Researcher: How does a small protein grip a site that combines exposed strand backbone, greasy aromatic rings and scattered charges? That is the problem posed by this venom allergen 5-like protein from Schistocerca.

The target sequence is: MAKLSNKEIEQILLELNDSELSELSDSEETGPETAGDTADTRNEAAQWECRTSQNERDTLEPEKEVSQAENEQPQDNFKWKKMPSTCLGTTVSGPDITADEEGVGSRCGVLRGNGTTRADEIAIVAAHNELRNRVASGAEGRGSPGPQPSASNMNALVWDSELARVAQRWAEQCRFGHDSCRDVARFSVGQNVFQFSTTGTPPGPQWRRAVQAWYDEVASFSRNNVNNYRFSAATGHYSQVVWAVTRYIGCGYTAFTEPGGWTSQLYVCNYGPAGNFIGQSVYITGQSCSRCANGCHSTYTSLCA

The starting 68-residue minibinder is: MISFEDLDEKVKKDVLKAVEELRSRSEITEPQHVALTTTDSNGQKVEVEFVISPDENKFTIQNVKPLK

The two are predicted to dock like this:
């Protein structure tokens, strides 16, 4: 595994040519300011930002710690950056996006594929449940430190068509990142994204590869954070994959061309209820199924039915 | 394990060019997975798989394989 520092990369690029080094300063990885509001005098509902409830990818703001009210109903003053009840601040409805975000976005270039088949749905759900079952049974030895403890309350996931429609709508924008509005009326929605870019002949959809890449972040996950989730950009995909109280999943896919002879395959999965709430448990440790209201799943015998 | 420093010199240049090109097109806020097809200095066609980190200028070589 090769890793180069910023200085080493700059030196190598200077030796290759005078081409510019791209500045990574246009990324927002450490500085989603989300805070600074233009919230000068906005109307209370119409001016809230829709994207704030999905900040678990950003390492920047663990939410300001609430005083002692973490155990009580939030009063809005603790500030979960929760998505407002509408993305446009008018009414409670499903996720809402601008007109640019309906249908296939203009950034897609030549669209080489879109959507998920029934076989994809089955593969996505199976891949997640196999990995959730592995963790719940206590079979995952990796971690920093591992091994991961077994889970008493890990739900089996089921496919959800509403989550899938929202995920597909975002995938059709052909942007590698997170949409700002994805929550549904039933719950807040978490999200994992994966993109594979190639100059060769693109493969068909690689759903198990995407799910495995999210899960393999377990190698960096501390077992000591299972009962008290702390944000980490290095493990946020893993913690959502194995978030015990999440029940529903729906995913979307596009394959599209980019300049320079690239083809990109974008994979988006939405999860409900969302995981990755700082301070909550990823799952409750204990003997598998011992906290399942309806017993164990018949196929994934360490998961709740 | 494959170190970037151990790659063929032409392959190294092509990987760095691809990293620069992909970073210039969008903000990278997630690990980006890449398969680059190129030719080494001996004319052998190869595929290089690597991951571009959202951290500045970090990427990790995952695999290099010859192509026909």
């Amino acid at each position: 595994m090769a890793k180069l520092s910023n200085k080493e990369i700059e030196q190598i690029l200077l030796e290759l040519n005078d081409s510019e080094l791209s500045e990574l300063s246009d990324s927002e990885e450490t500085g989603p300011e989300t805070a600074g509001d233009t919230a000068d005098t906005r109307n209370e509902a119409a001016q809230w930002e829709c994207r704030t409830s999905q900040n678990e990818r950003d390492t920047l703001e663990p939410e300001k710690e609430v005083s002692q009210a973490e155990n009580e109903q939030p009063q809005d003053n603790f500030k979960w950056k929760k998505m407002p009840s509408t993305c446009l601040g008018t009414t409670v409805s499903g996720p809402d996006i601008t007109a640019d975000e309906e249908g296939v976005g203009s950034r897609c270039g030549v669209l080489r594929g879109n959507g998920t088949t029934r076989a994809d749905e089955i593969a996505i759900v199976a891949a997640h449940n196999e990995l959730r079952n592995r963790v719940a049974s206590g079979a995952e030895g990796r971690g920093s430190p591992g091994p991961q403890p077994s889970a008493s309350n890990m739900n089996a996931l089921v496919w959800d068509s509403e989550l899938a429609r929202v995920a597909q709508r975002w995938a059709e924008q052909c942007r590698f990142g997170h949409d700002s509005c994805r929550d549904v009326a039933r719950f807040s929605v978490g999200q994992n994204v994966f993109q594979f870019s190639t100059t060769g002949t693109p493969p068909g959809p690689q759903w198990r590869r995407a799910v495995q890449a999210w899960y393999d972040e377990v190698a960096s996950f501390s077992r000591n954070n299972v009962n008290n989730y702390r944000f980490s950009a290095a493990t946020g995909h893993y913690s959502q994959v194995v978030w015990a109280v999440t029940r529903y999943i729906g995913c979307g896919y596009t394959a599209f061309t980019e300049p320079g002879g690239w083809t990109s395959q974008l994979y988006v999965c939405n999860y409900g209820p969302a995981g990755n709430f700082i301070g909550q448990s990823v799952y409750i440790t204990g003997q598998s199924c011992s906290r399942c209201a309806n017993g164990c799943h018949s196929t994934y015998t360490s998961l709740c039915a | 394990m494959i170190s970037f420093e151990d790659l063929d010199e032409k392959v190294k240049k092509d990987v760095l060019k691809a990293v620069e090109e992909l970073r210039s097109r969008s903000e990278i806020t997630e690990p980006q997975h890449v398969a680059l097809t190129t030719t080494d200095s001996n004319g052998q066609k190869v595929e290089v798989e690597f991951v571009i980190s959202p951290d500045e200028n970090k990427f990790t070589i995952q695999n290099v394989k010859p192509l026909k």

Modeller: Every structure and every effect on binding here is computed, not measured. At the start, the binder's first strand pairs with the target backbone from Q195 to T199. Its first helix rests against target W262, and binder E30, in the connecting loop, hydrogen bonds to target H178 and H237. This is our initial baseline, meaning the best design so far, on which each edit is made.

Researcher: Is the A35->L design a stronger or weaker binder than the baseline?

Modeller: Weaker, by prediction. Leucine keeps this strand position's backbone hydrogen bonds and its contact with target F196, but the pose shifts and neighbouring binder L36 loses target T199 and W262. The added bulk may disturb how the strand sits, so alanine stays.

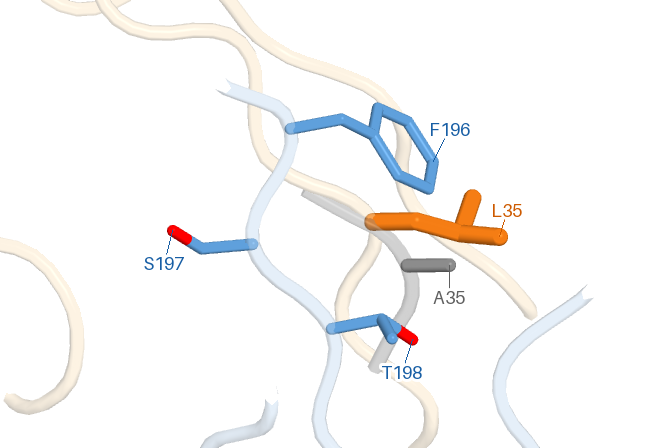
A35->L beside target F196, S197 and T198, with the old side chain gray, the new one orange and target residues blue. Here and below, any dashes link polar atoms that lie close in one sampled model; the text follows the consensus of the predictions, so the two can differ.

Researcher: Does T29->Q improve complementarity with the target?

Modeller: No, predicted binding is essentially unchanged. This loop threonine only grazes target F176 and G177, and glutamine finds no lasting partner. Nearby gains, including a salt bridge from binder E27 to target R175, may be offset by binder Q32 losing its hydrogen bond to target S197. The edit is dropped.

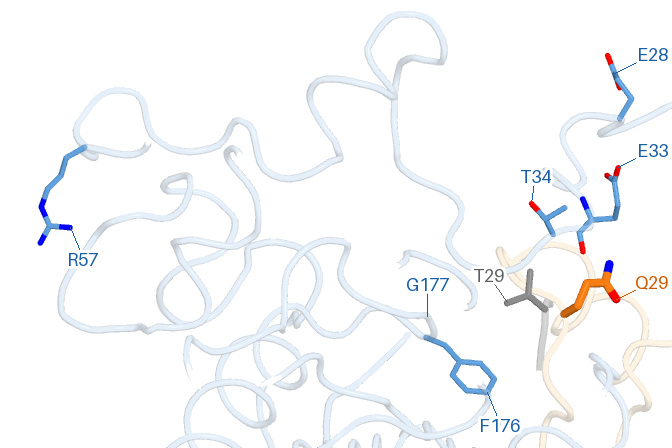
T29->Q, with target residues including F176 and G177.

Researcher: Is S26->Q/T37->P likely to make the binder stickier?

Modeller: Yes, it is predicted to be stickier, and becomes the baseline. In the loop, S26 has no steady contact, whereas the longer glutamine lies against target F176 and hydrogen bonds to its backbone and to target R107. In the strand, proline trades a backbone hydrogen bond to target T199 for packing against T199 and G200. Binder A35 and L36 lose some contacts, and the gain cannot be assigned to either edit alone.

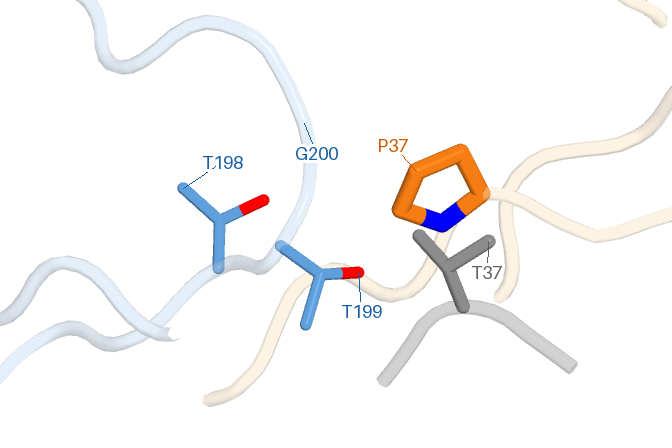
T37->P beside target T198, T199 and G200.

Researcher: Does H33->Y give a stronger or weaker binder?

Modeller: A stronger one, as modelled, and it is carried forward. Like histidine, tyrosine pairs through its backbone with target Q195 and S197 and packs against F194 and F196, but it also reaches target A213. Its larger ring probably covers this hydrophobic patch more fully.

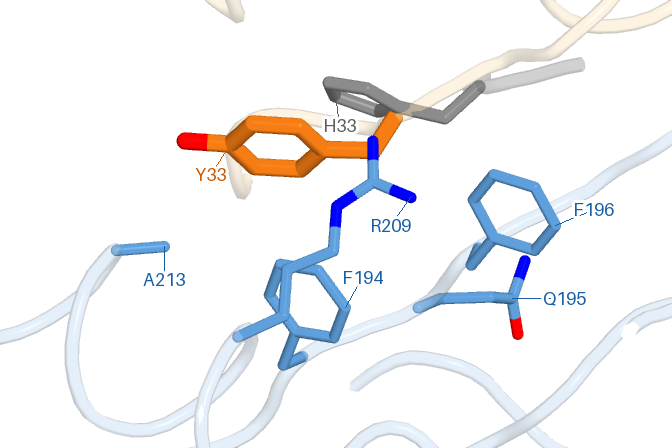
H33->Y among target F194, Q195, F196, R209 and A213.

Researcher: Does R25->F improve the fit at the interface?

Modeller: Yes, predicted binding improves, and the edit joins the baseline. The helix arginine has a salt bridge with target E258. Phenylalanine gives that up but lies against target E258, P259 and W262, while its backbone hydrogen bonds to target R107. Binder L36 also regains target W262, and binder Q26 meets target R175. A flat nonpolar ring plausibly suits the proline and tryptophan surface better than a flexible charged chain.

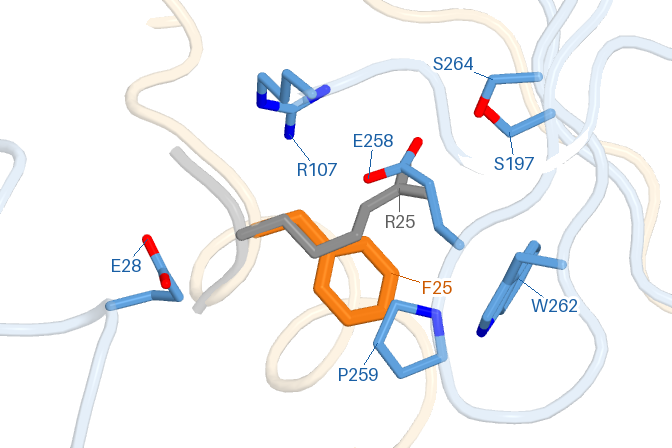
R25->F, with target residues including R107, E258, P259 and W262.

Researcher: Is S24->W/Y33->W likely to make it stickier?

Modeller: No, it is predicted to be far less sticky, so both are dropped. Helix position 24 has no steady contact before or after, and W33 keeps tyrosine's partners. However, the pose shifts and binder Q26 leaves target R175 and F176 for Q195 and E258. The bulkier ring at 33 may displace the binder, but neither edit is tested alone.

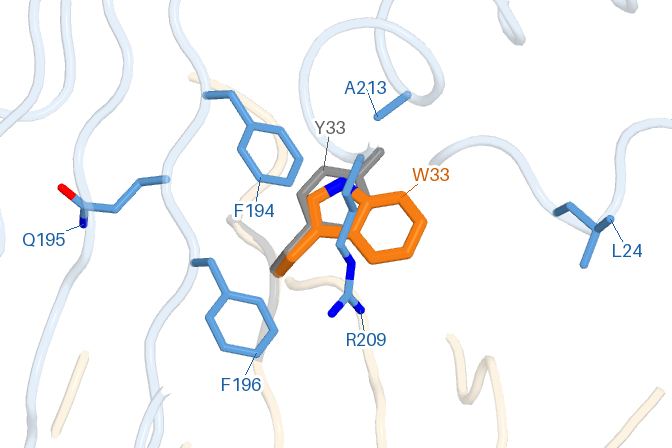
Y33->W near target F194, F196 and A213, with the old binder laid onto the new pose.

Researcher: Is the E27->P design stronger or weaker?

Modeller: Neither, it is computed to be about on par, and E27 stays. Both residues only brush target F176, which suggests that this loop position contributes little directly and tolerates a stiffer backbone.

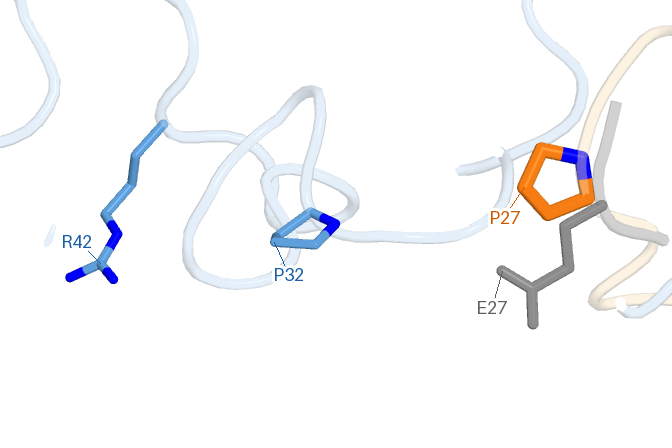
E27->P with target P32 and R42.

Researcher: Does E27->Y/V34->H improve complementarity?

Modeller: No, predicted binding worsens, and the baseline stands. Position 27 still only skims target F176, and strand position 34 still touches target W262. Binder Q26 loses target R175 and F176, despite new polar contacts across the interface. Polar histidine may suit the tryptophan less well than valine does, though the paired edits leave the cause open.

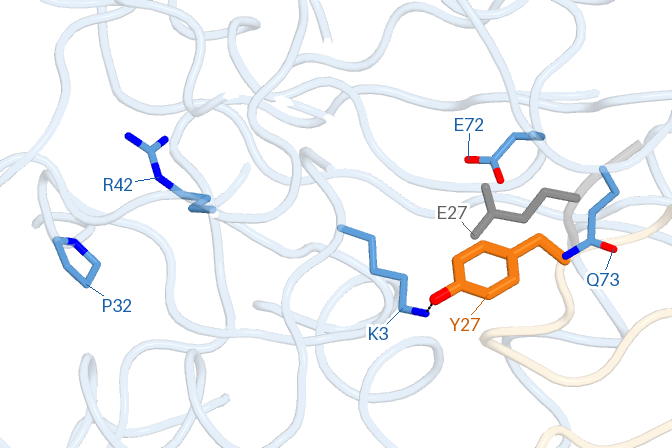
E27->Y with target K3, P32, R42, E72 and Q73.

Researcher: Should F25->G/Q26->R make the binder stickier?

Modeller: No, expected binding is about the same, and neither is kept. Glycine loses all of phenylalanine's contacts. Arginine keeps touching target F176, hydrogen bonds to target S197 and S264, and forms a salt bridge with target E258. It may be compensating for the missing ring, offering another way to occupy this region.

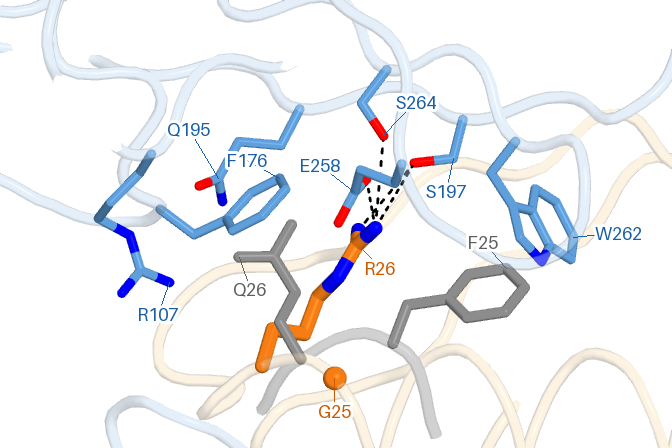
F25->G/Q26->R, with target residues including F176, S197, E258, W262 and S264.

Researcher: Does K13->Q strengthen or weaken binding?

Modeller: Neither, in the prediction, so lysine stays. This helix residue rests against target L16, while glutamine has no stable contact. That peripheral packing seems to add little.

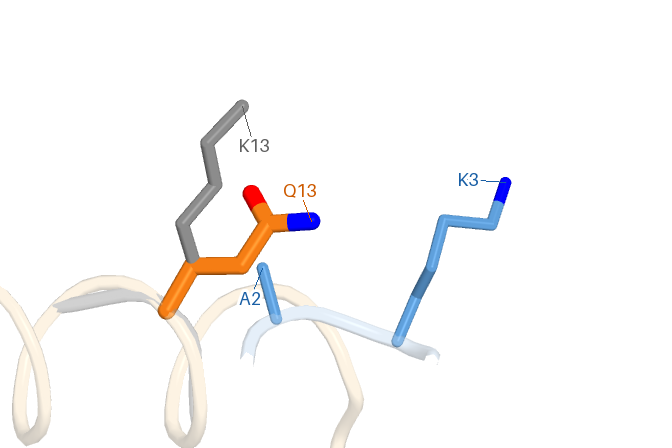
K13->Q with target A2 and K3, the old binder laid onto the new pose.

Researcher: Does T60->Y make the surfaces fit better?

Modeller: No, computed binding is much the same, and T60 remains. Threonine in the third strand only grazes target M1, and tyrosine makes no lasting contact. An aromatic ring presumably needs a surface within reach to be useful.

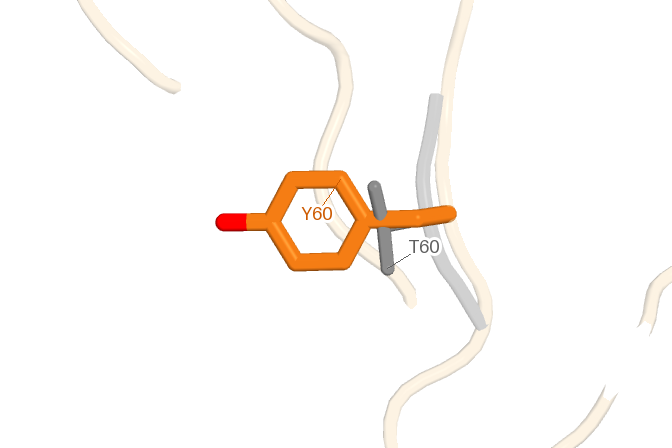
T60->Y, with the old binder laid onto the new pose and no target residue close enough to draw.

Researcher: Is Y33->R likely to make it stickier?

Modeller: No, predicted binding is far weaker, and tyrosine stays. The design cannot be placed on the target with confidence, so its contacts are unknown. By inference, a charged chain is a poor substitute for a ring against target F194, F196 and A213, and nearby target R209 could repel it.

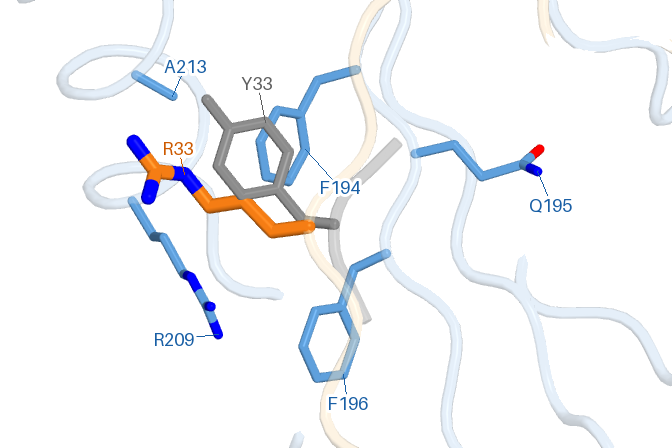
Y33->R laid onto the earlier design's pose, near target F194, F196, R209 and A213.

Researcher: Is the F59->A design stronger or weaker?

Modeller: Neither, it is modelled as roughly equal and is not adopted. In the third strand, F59 pairs with the backbone of target A2 and touches target L4. Alanine holds neither contact, suggesting that the target's N-terminal segment supplies little of the grip.

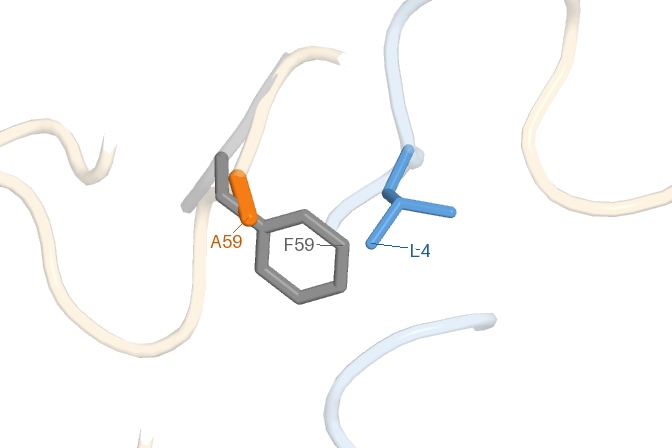
F59->A near target L4, with the old binder laid onto the new pose.

Researcher: Does E21->L/K58->Q improve complementarity?

Modeller: No, predicted binding worsens, so both are dropped. In the helix, leucine touches target L24 but cannot make glutamate's hydrogen bond to target W262. In the third strand, glutamine keeps lysine's contact with target K3 and adds M1. Binder K17 also gains a salt bridge to target E20. The lost hydrogen bond is a plausible cause, but this pair does not isolate it.

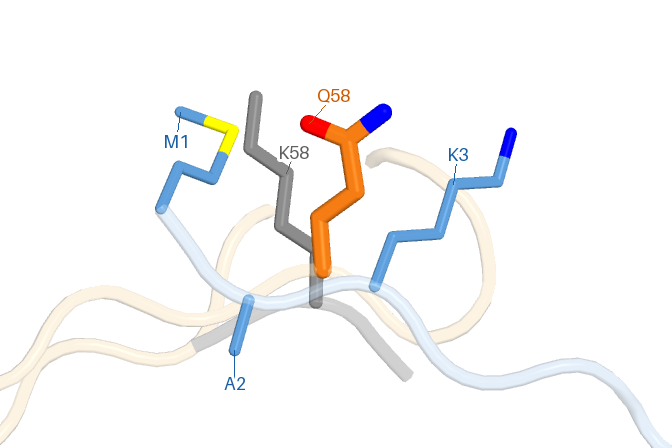
K58->Q beside target M1, A2 and K3.

Researcher: Would E21->W make the binder stickier?

Modeller: No, it is expected to be far less sticky, and E21 stays. Tryptophan lies against target P259, G260 and W262 and hydrogen bonds to the P259 backbone, but the bond to W262 disappears again. Binder F25 also loses target W262, and binder Q26 stops packing against target R175 and F176. The large ring seems to win its contacts at its neighbours' expense.

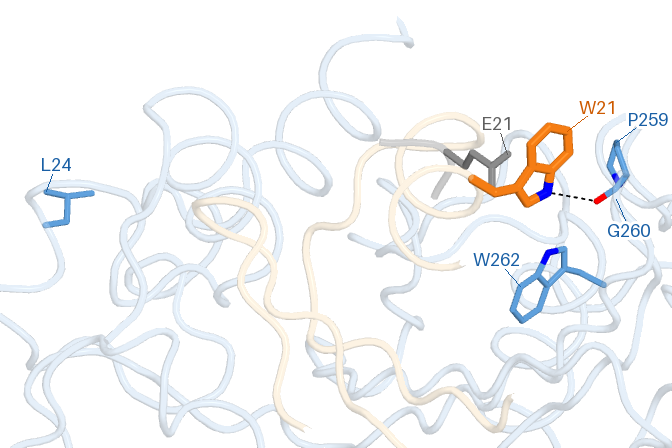
E21->W with target L24, P259, G260 and W262.

Researcher: Does K17->Y give a stronger or weaker binder?

Modeller: Far weaker, by prediction, and it is not kept. This helix lysine has no steady target contact in the baseline, and the tyrosine design yields no reliable placement. The contacts do not explain the loss.

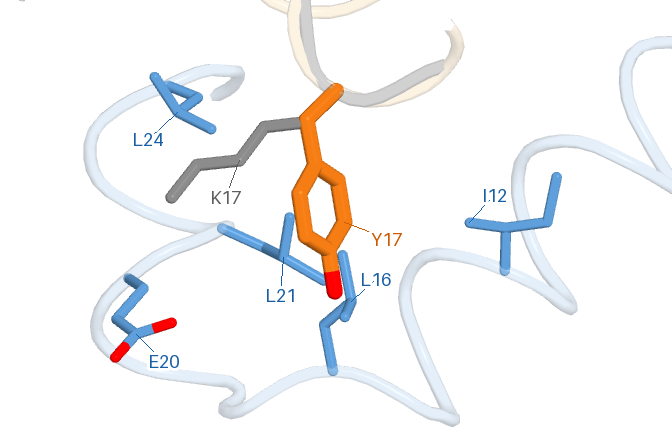
K17->Y laid onto the earlier design's pose, near target I12, L16, E20, L21 and L24.

Researcher: Which design comes out best overall?

Modeller: The one carrying R25->F/S26->Q/H33->Y/T37->P. It is predicted to bind far better than the start, with a confidently modelled interface.

Its sequence is: MISFEDLDEKVKKDVLKAVEELRSFQEITEPQYVALPTTDSNGQKVEVEFVISPDENKFTIQNVKPLK

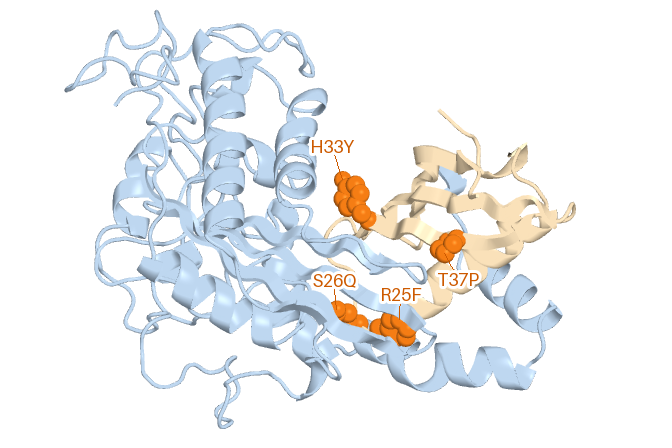
The whole final complex, with the target pale blue, the binder pale orange and side chains that differ from the start as orange spheres.

Researcher: What does this target want from a binder?

Modeller: The predictions favor a strand paired with target Q195 and S197, with tyrosine at binder position 33 covering target F194, F196 and A213, and a small alanine at 35. Around target W262, they favor nonpolar packing from binder A18, L22, F25, V34 and L36, plus a hydrogen bond from binder E21. In the binder's loop, E30 bonds to the two target histidines and Q26 lies against target F176, although the benefit of Q26 is seen only together with binder P37.

They disfavor arginine at binder position 33, leucine at 35, tryptophan at 21 and tyrosine at 17, while the single edits at 13, 27, 29, 59 and 60 matter little. Overall, they favor side chains that fill the target's aromatic patches while leaving their neighbours' contacts in place.